The surface this binder covers is mostly helical, a stretch of leucines and other nonpolar side chains interspersed with polar and charged ones. It belongs to a bacterial mobilisation domain-containing protein from Hyphomicrobiales, and the binder is a helical miniprotein of 67 residues.

Target sequence: MRSEVVRVRLQPEERQALAALCGESRTASDVIRLLFREQAGLPLPVGPAEADALRGTNEELRRIGINLNQAVRAMNEGRVGYEPHLDAALRKLANGVFRLRADVDLMLRISRKERKGSGHGA

Starting binder: DIDIEELIASPFAYLGAILAKTKKGKKYIKKLEKQVKKLEKKYGDLESFKEAKRRLEILAELVKLNS

Structure prediction before any mutation:
Amino acid sequence: MRSEVVRVRLQPEERQALAALCGESRTASDVIRLLFREQAGLPLPVGPAEADALRGTNEELRRIGINLNQAVRAMNEGRVGYEPHLDAALRKLANGVFRLRADVDLMLRISRKERKGSGHGA
Amino acid sequence: DIDIEELIASPFAYLGAILAKTKKGKKYIKKLEKQVKKLEKKYGDLESFKEAKRRLEILAELVKLNS
């Protein structure tokens, strides 16, 4: 998966605060991502029951992707009439589903780190 | 038609609530719905597409209910 990199210079007090938020098991990148998600109104870490629900969600999104790829294959093999603009639309839909699944994966990754870091900072 | 019990029991129930909380999440689902509608006339009878469509429709309805 492709990602973007941003560099930020921190004052000493900001570095200390970040270290405290990281505790023993979180990276600075994970903490910064969590803070940005909170400020942006994006999903925050979830408890174990919600994580289980999101794992089920991830499986459903994966199956949607597989089904959409099967539709692309059917078109390419001539089982459904080939139209380049519809082929592009199918691929775009599959890509959108893939991006949504990546967001769910991020929530799950953040949630695992929160459970490991239970009792750490605010 | 999707009944309320199916929506509550769906694996998408929590994700639907999350996506409904933000403009970005709602826009995301609208984009997926538009793509499904564009393809339905040609691929609506293809079983793999119908399975994908049904799941996306459940997610979209959950986003609407939580909006």

All structures and outcomes here are computed predictions, with no lab measurement behind them. Each candidate is compared with the parent sequence, meaning the best design up to that point. Mutations are always in the binder.

Q: What does L32S, in the binder's third helix, do?

A: The predicted effect is strongly negative. Binder L32 rests against target L93 and G96, and with serine there the model finds no convincing way to dock the binder. Glycine has no side chain, so a leucine can lie close to the helix at that spot. A short, polar serine probably leaves the patch uncovered.

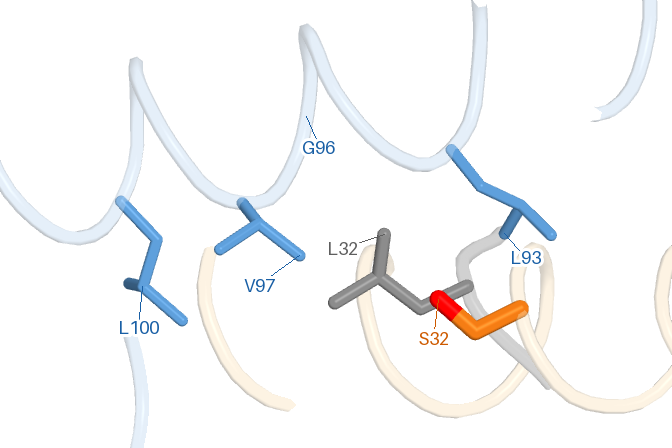
L32S near target L93, G96, V97 and L100, with the old side chain in gray, the new one in orange and target residues in blue. In every panel, a dashed line is a polar contact in that particular model; the discussion ignores those that don't recur across predictions.

Q: How does Y28H+V36T+L39M fare along the same helix?

A: This candidate has a large negative predicted effect. In the parent sequence, Y28 meets target L100, V36 meets L93, and L39 lies against L86, A89, L90 and L93. The candidate has no reliable pose. Histidine and threonine bring polarity to a leucine-rich surface and methionine adds flexibility, but their separate effects cannot be told apart.

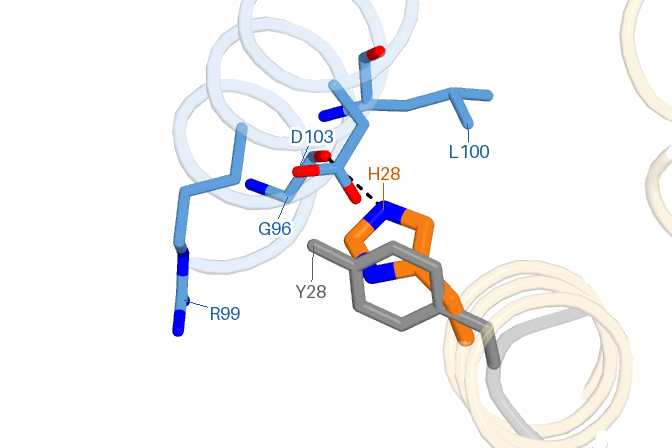
Y28H beside target G96, R99, L100 and D103.

Q: What about V36A+K42L+E51L?

A: The predicted effect is again very negative. Besides trimming V36 next to target L93, the candidate replaces K42, which lies along target V80, G81, E83 and L86, and E51, which hydrogen-bonds to target N67. The binder can no longer be placed with confidence. Leucine cannot make that hydrogen bond, though this is only one possible cause.

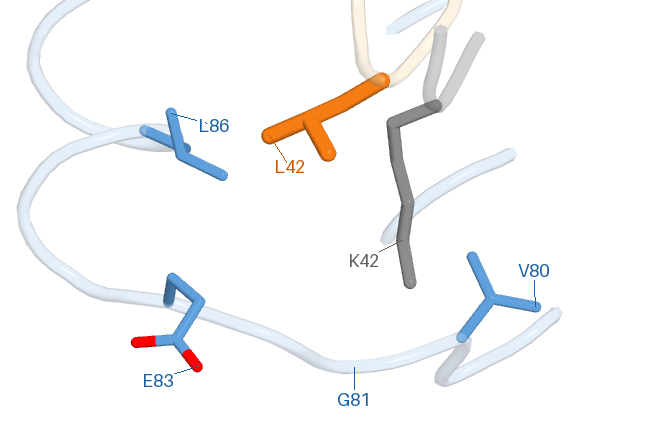
K42L with target V80, G81, E83 and L86.

Q: What happens with L15K, in the second helix?

A: It comes out sharply negative in the prediction. Binder L15 touches target T57, and the lysine version yields no trustworthy complex. Burying a charge without a partner is costly, which may be the trouble here.

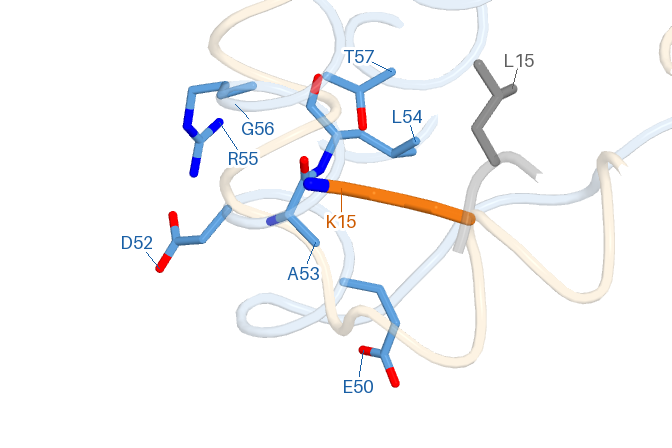
L15K overlaid on the parent's pose, near target A53, L54 and T57.

Q: And V36A by itself?

A: The predicted effect is positive, and this candidate becomes the parent sequence. Valine sits against target L93, whereas alanine only grazes it. Elsewhere, binder F49 gains a contact with target L68. Alanine favors helices more than valine does and may let the neighbors settle better. The earlier triple mutant's trouble therefore probably involves K42L or E51L.

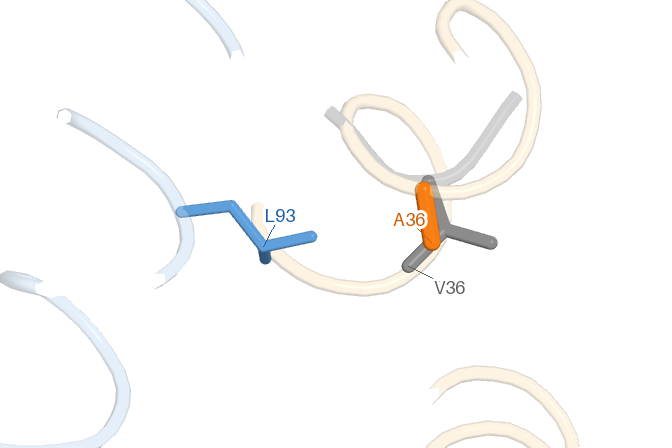
V36A next to target L93.

Q: What does A36N do at that same position?

A: Here the predicted effect is heavily negative. Alanine's light touch on target L93 gives way to a model with no dependable pose. Asparagine is a poor helix former, and its amide needs hydrogen-bond partners that a leucine side chain cannot supply. Either could explain the result.

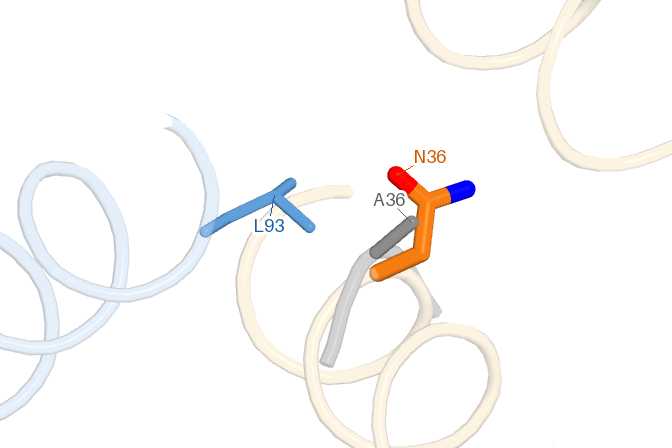
A36N overlaid on the parent's pose, beside target L93.

Q: How does L15Y+A36F+Y43V compare?

A: The predicted effect is strongly positive, and all three mutations pass into the new parent sequence. Binder L15 touches target T57, L100 and V104 in the outgoing parent. Tyrosine keeps those contacts, extends to L54 and M107, and hydrogen-bonds to D103. Its ring suits the nonpolar patch while its hydroxyl finds a partner.

F36 now presses on target L93 and reaches L68, so there is room here for a large nonpolar group. Position 43 gives ground: tyrosine lies on target M75, V80 and L90, while valine only brushes V80 and L90.

The neighbors adjust too. Binder Y14 picks up target A53, and I29 and L32 pick up L100. Binder L32 and L39 let go of target L93, and K42 loses V80. The new aromatic contacts are a plausible source of the gain, but no single mutation can be credited.

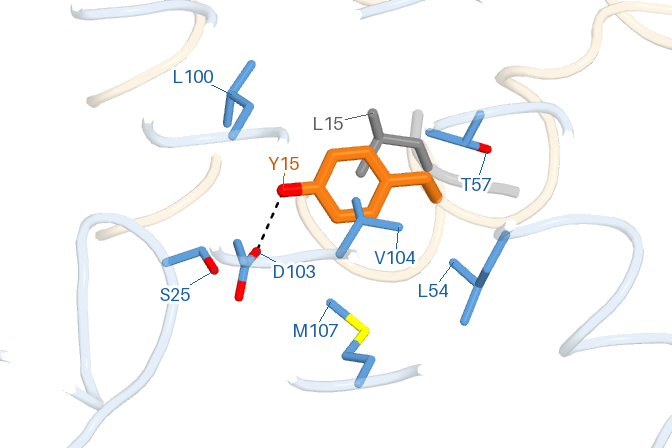
L15Y among target L54, T57, L100, D103, V104 and M107.

Q: What comes of K42M, late in the third helix?

A: A large negative effect is predicted. Binder K42 leans on target L86, and with methionine no credible pose emerges. Methionine ought to be comfortable beside a leucine, so that contact does not explain the result. Both candidates that remove this lysine fare badly, hinting that its charge matters.

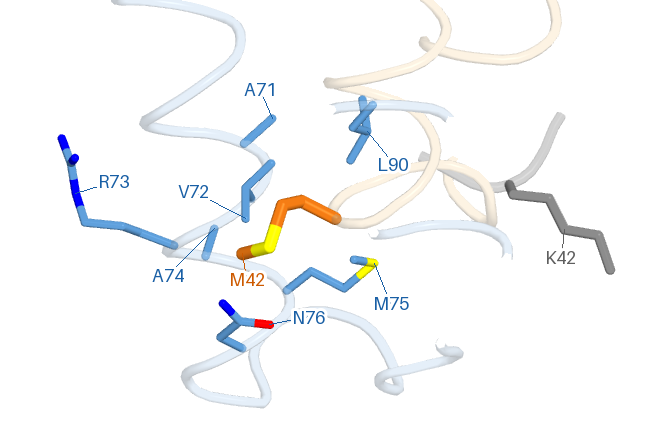
K42M overlaid on the parent's pose, near target A74, M75 and L90.

Q: What is the outcome of Y15H+L19T+I29A?

A: The predicted effect is steeply negative. Binder Y15 spans the patch around target D103, I29 touches L100, and L19 has no consistent target contact. The mutant's placement is uncertain. Histidine has less reach than tyrosine and alanine less than isoleucine, while threonine could weaken the binder's own helix. Any of these might contribute.

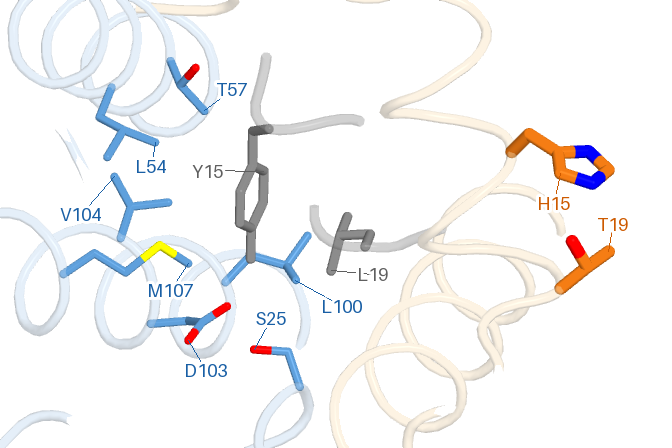
Y15H and L19T overlaid on the parent's pose, with target L54, T57, L100, D103, V104 and M107.

Q: Where does L32R+V43N+L56A land?

A: Its predicted effect is far into the negative. Binder L32 covers target G96 and L100, V43 brushes V80 and L90, and L56 just reaches I64. With all three replaced, the model settles on no clear complex. A charge at position 32 is a reasonable suspect, given the serine result, but the other mutations also strip away nonpolar surface.

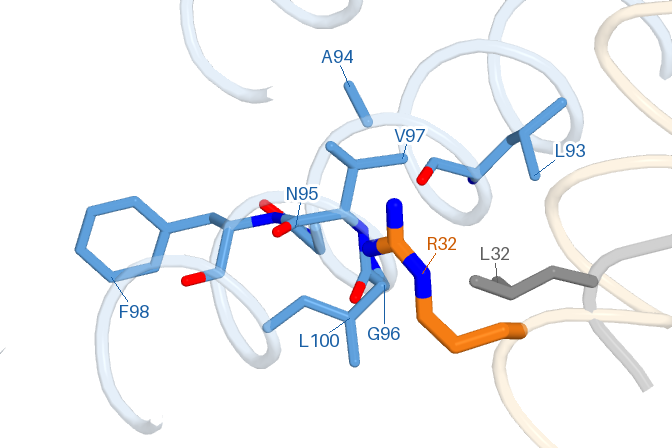
L32R overlaid on the parent's pose, near target L93, G96, V97 and L100.

Q: How about Y14M+F36Y+F49E?

A: Together they have a strongly negative predicted effect. In the parent sequence, Y14 lies over target E50, A53 and L54, F36 over L68 and L93, and F49 against L90. No reliable docking remains. The candidate removes a ring at 14 and brings a hydroxyl and a negative charge up to target leucines, all plausible but unseparated costs.

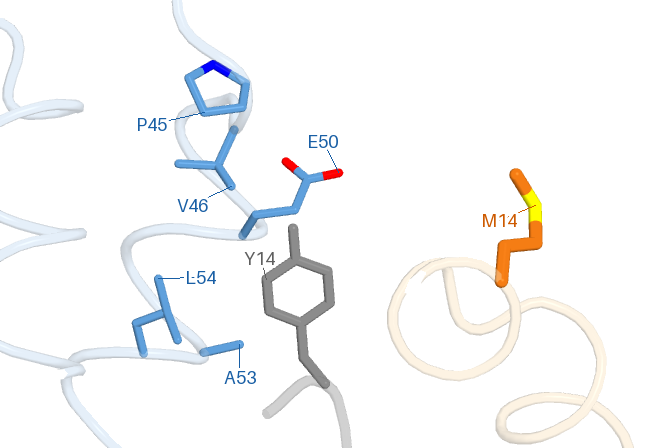
Y14M overlaid on the parent's pose, near target V46, E50, A53 and L54.

Q: What does L56I do in the fourth helix?

A: The predicted effect is negative, and large. Binder L56 makes only glancing contact with target I64, while isoleucine meets L93 in a shifted pose. Binder Y15 loses its packing against target D103, I29 loses L100, and L46 loses A74. Isoleucine branches closer to the backbone than leucine, which may alter how the helices fit together.

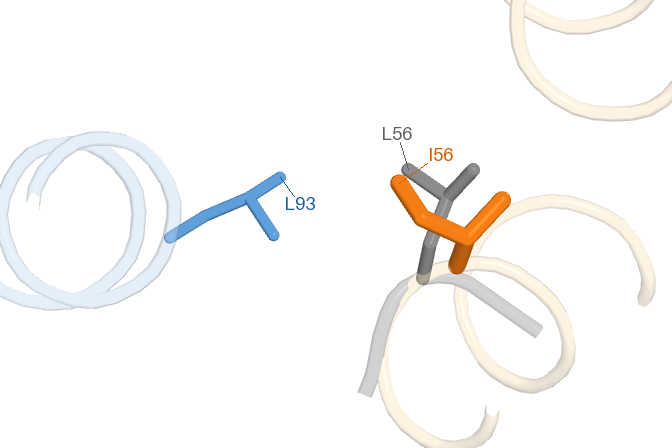
L56I with the two binders superimposed, beside target L93.

Q: What happens with Y15R?

A: The prediction shows a severe negative effect. Binder Y15 bridges target L54, T57, L100, V104 and M107 and bonds to D103. Arginine could in principle pair with that aspartate, but the binder docks differently and R15 holds no lasting target contact. The ring's fit to the nonpolar patch seems hard to replace with a charged chain.

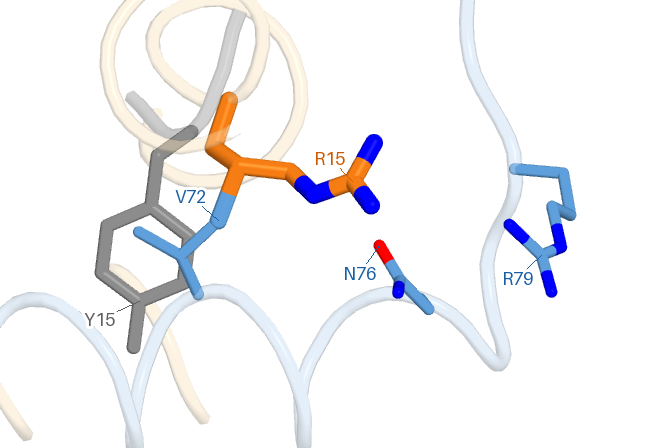
Y15R with the two binders superimposed, showing target V72, N76 and R79.

Q: How does P11L+Y28F+L46F turn out?

A: Strongly negative is the predicted effect for this trio. Binder P11 sits on target G56 and E60, with a backbone hydrogen bond to T57. Y28 lies on target G96 and L100 and hydrogen-bonds to the G96 backbone, while L46 nestles against A71, A74 and V80. The candidate lacks a convincing pose. Phenylalanine at 28 cannot make the hydroxyl's bond, and the other mutations add bulk to loops, so the cause stays open.

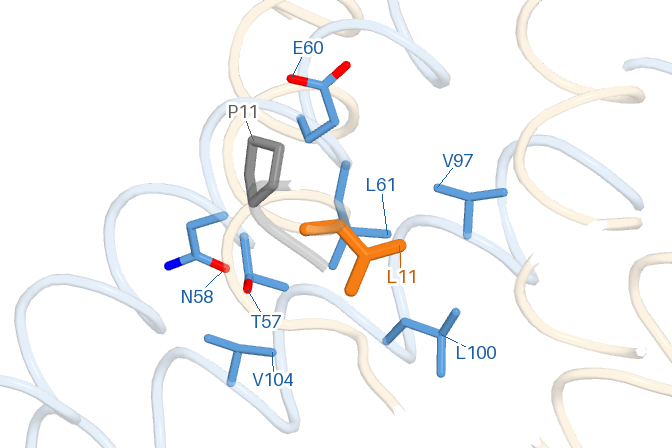
P11L overlaid on the parent's pose, near target T57, E60 and L61.

Q: What about Y15K?

A: The predicted effect is plainly negative. Tyrosine's packing and its bond to target D103 disappear, and in a different pose K15 only skims target M75. Together with L15K and Y15R, this suggests that a positive charge is a poor match here despite the nearby aspartate.

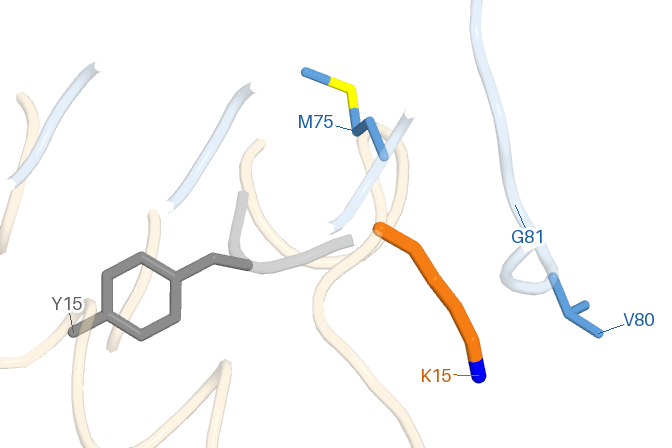
Y15K with the two binders superimposed, showing target M75, V80 and G81.

Q: And P11H, in the loop before the second helix?

A: This mutation carries a large negative predicted effect. Binder P11 fits against target G56 and E60 and bonds through its backbone to T57, whereas histidine leaves the pose unresolved. Proline's compact, rigid ring may hold the loop in the shape those contacts need.

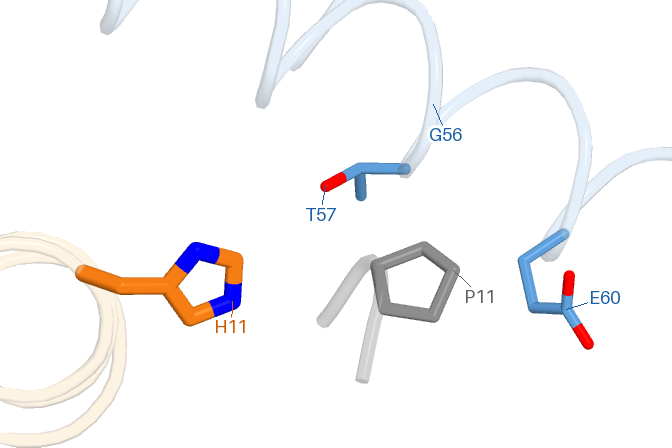
P11H overlaid on the parent's pose, with target G56, T57 and E60.

The best design overall is the L15Y+A36F+Y43V candidate, which differs from the starting binder by L15Y+V36F+Y43V. It is predicted to be far better than the start, with a confidently modelled interface.

Final binder: DIDIEELIASPFAYYGAILAKTKKGKKYIKKLEKQFKKLEKKVGDLESFKEAKRRLEILAELVKLNS

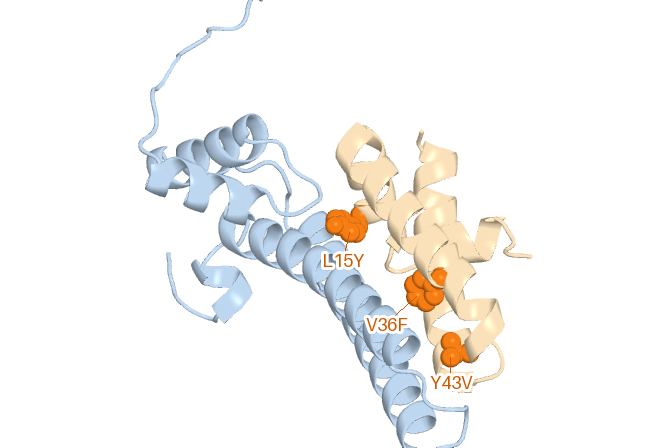
The final complex, with the target in pale blue, the binder in pale orange and the side chains that differ from the start as orange spheres.

For this target, the predictions favor broad nonpolar coverage with a few well-placed hydrogen bonds. At binder position 15 they favor tyrosine, spanning the patch from target L54 to M107 and bonding to D103. Position 36 does best with a nonpolar side chain, with phenylalanine reaching target L68 and L93 in the best design. Leucine at 32, over target G96 and L100, and proline at 11, beside T57, both look worth keeping, as do K42 and L56.

Binder F12, Y14, Y28, L39, L46 and F49 extend the packing, while E51 bonds to target N67 and R55 forms a salt bridge with E60, though none of these is tested alone. The predictions disfavor positive charge at 15, serine at 32, asparagine at 36, histidine at 11, methionine at 42 and even the seemingly mild switch to isoleucine at 56.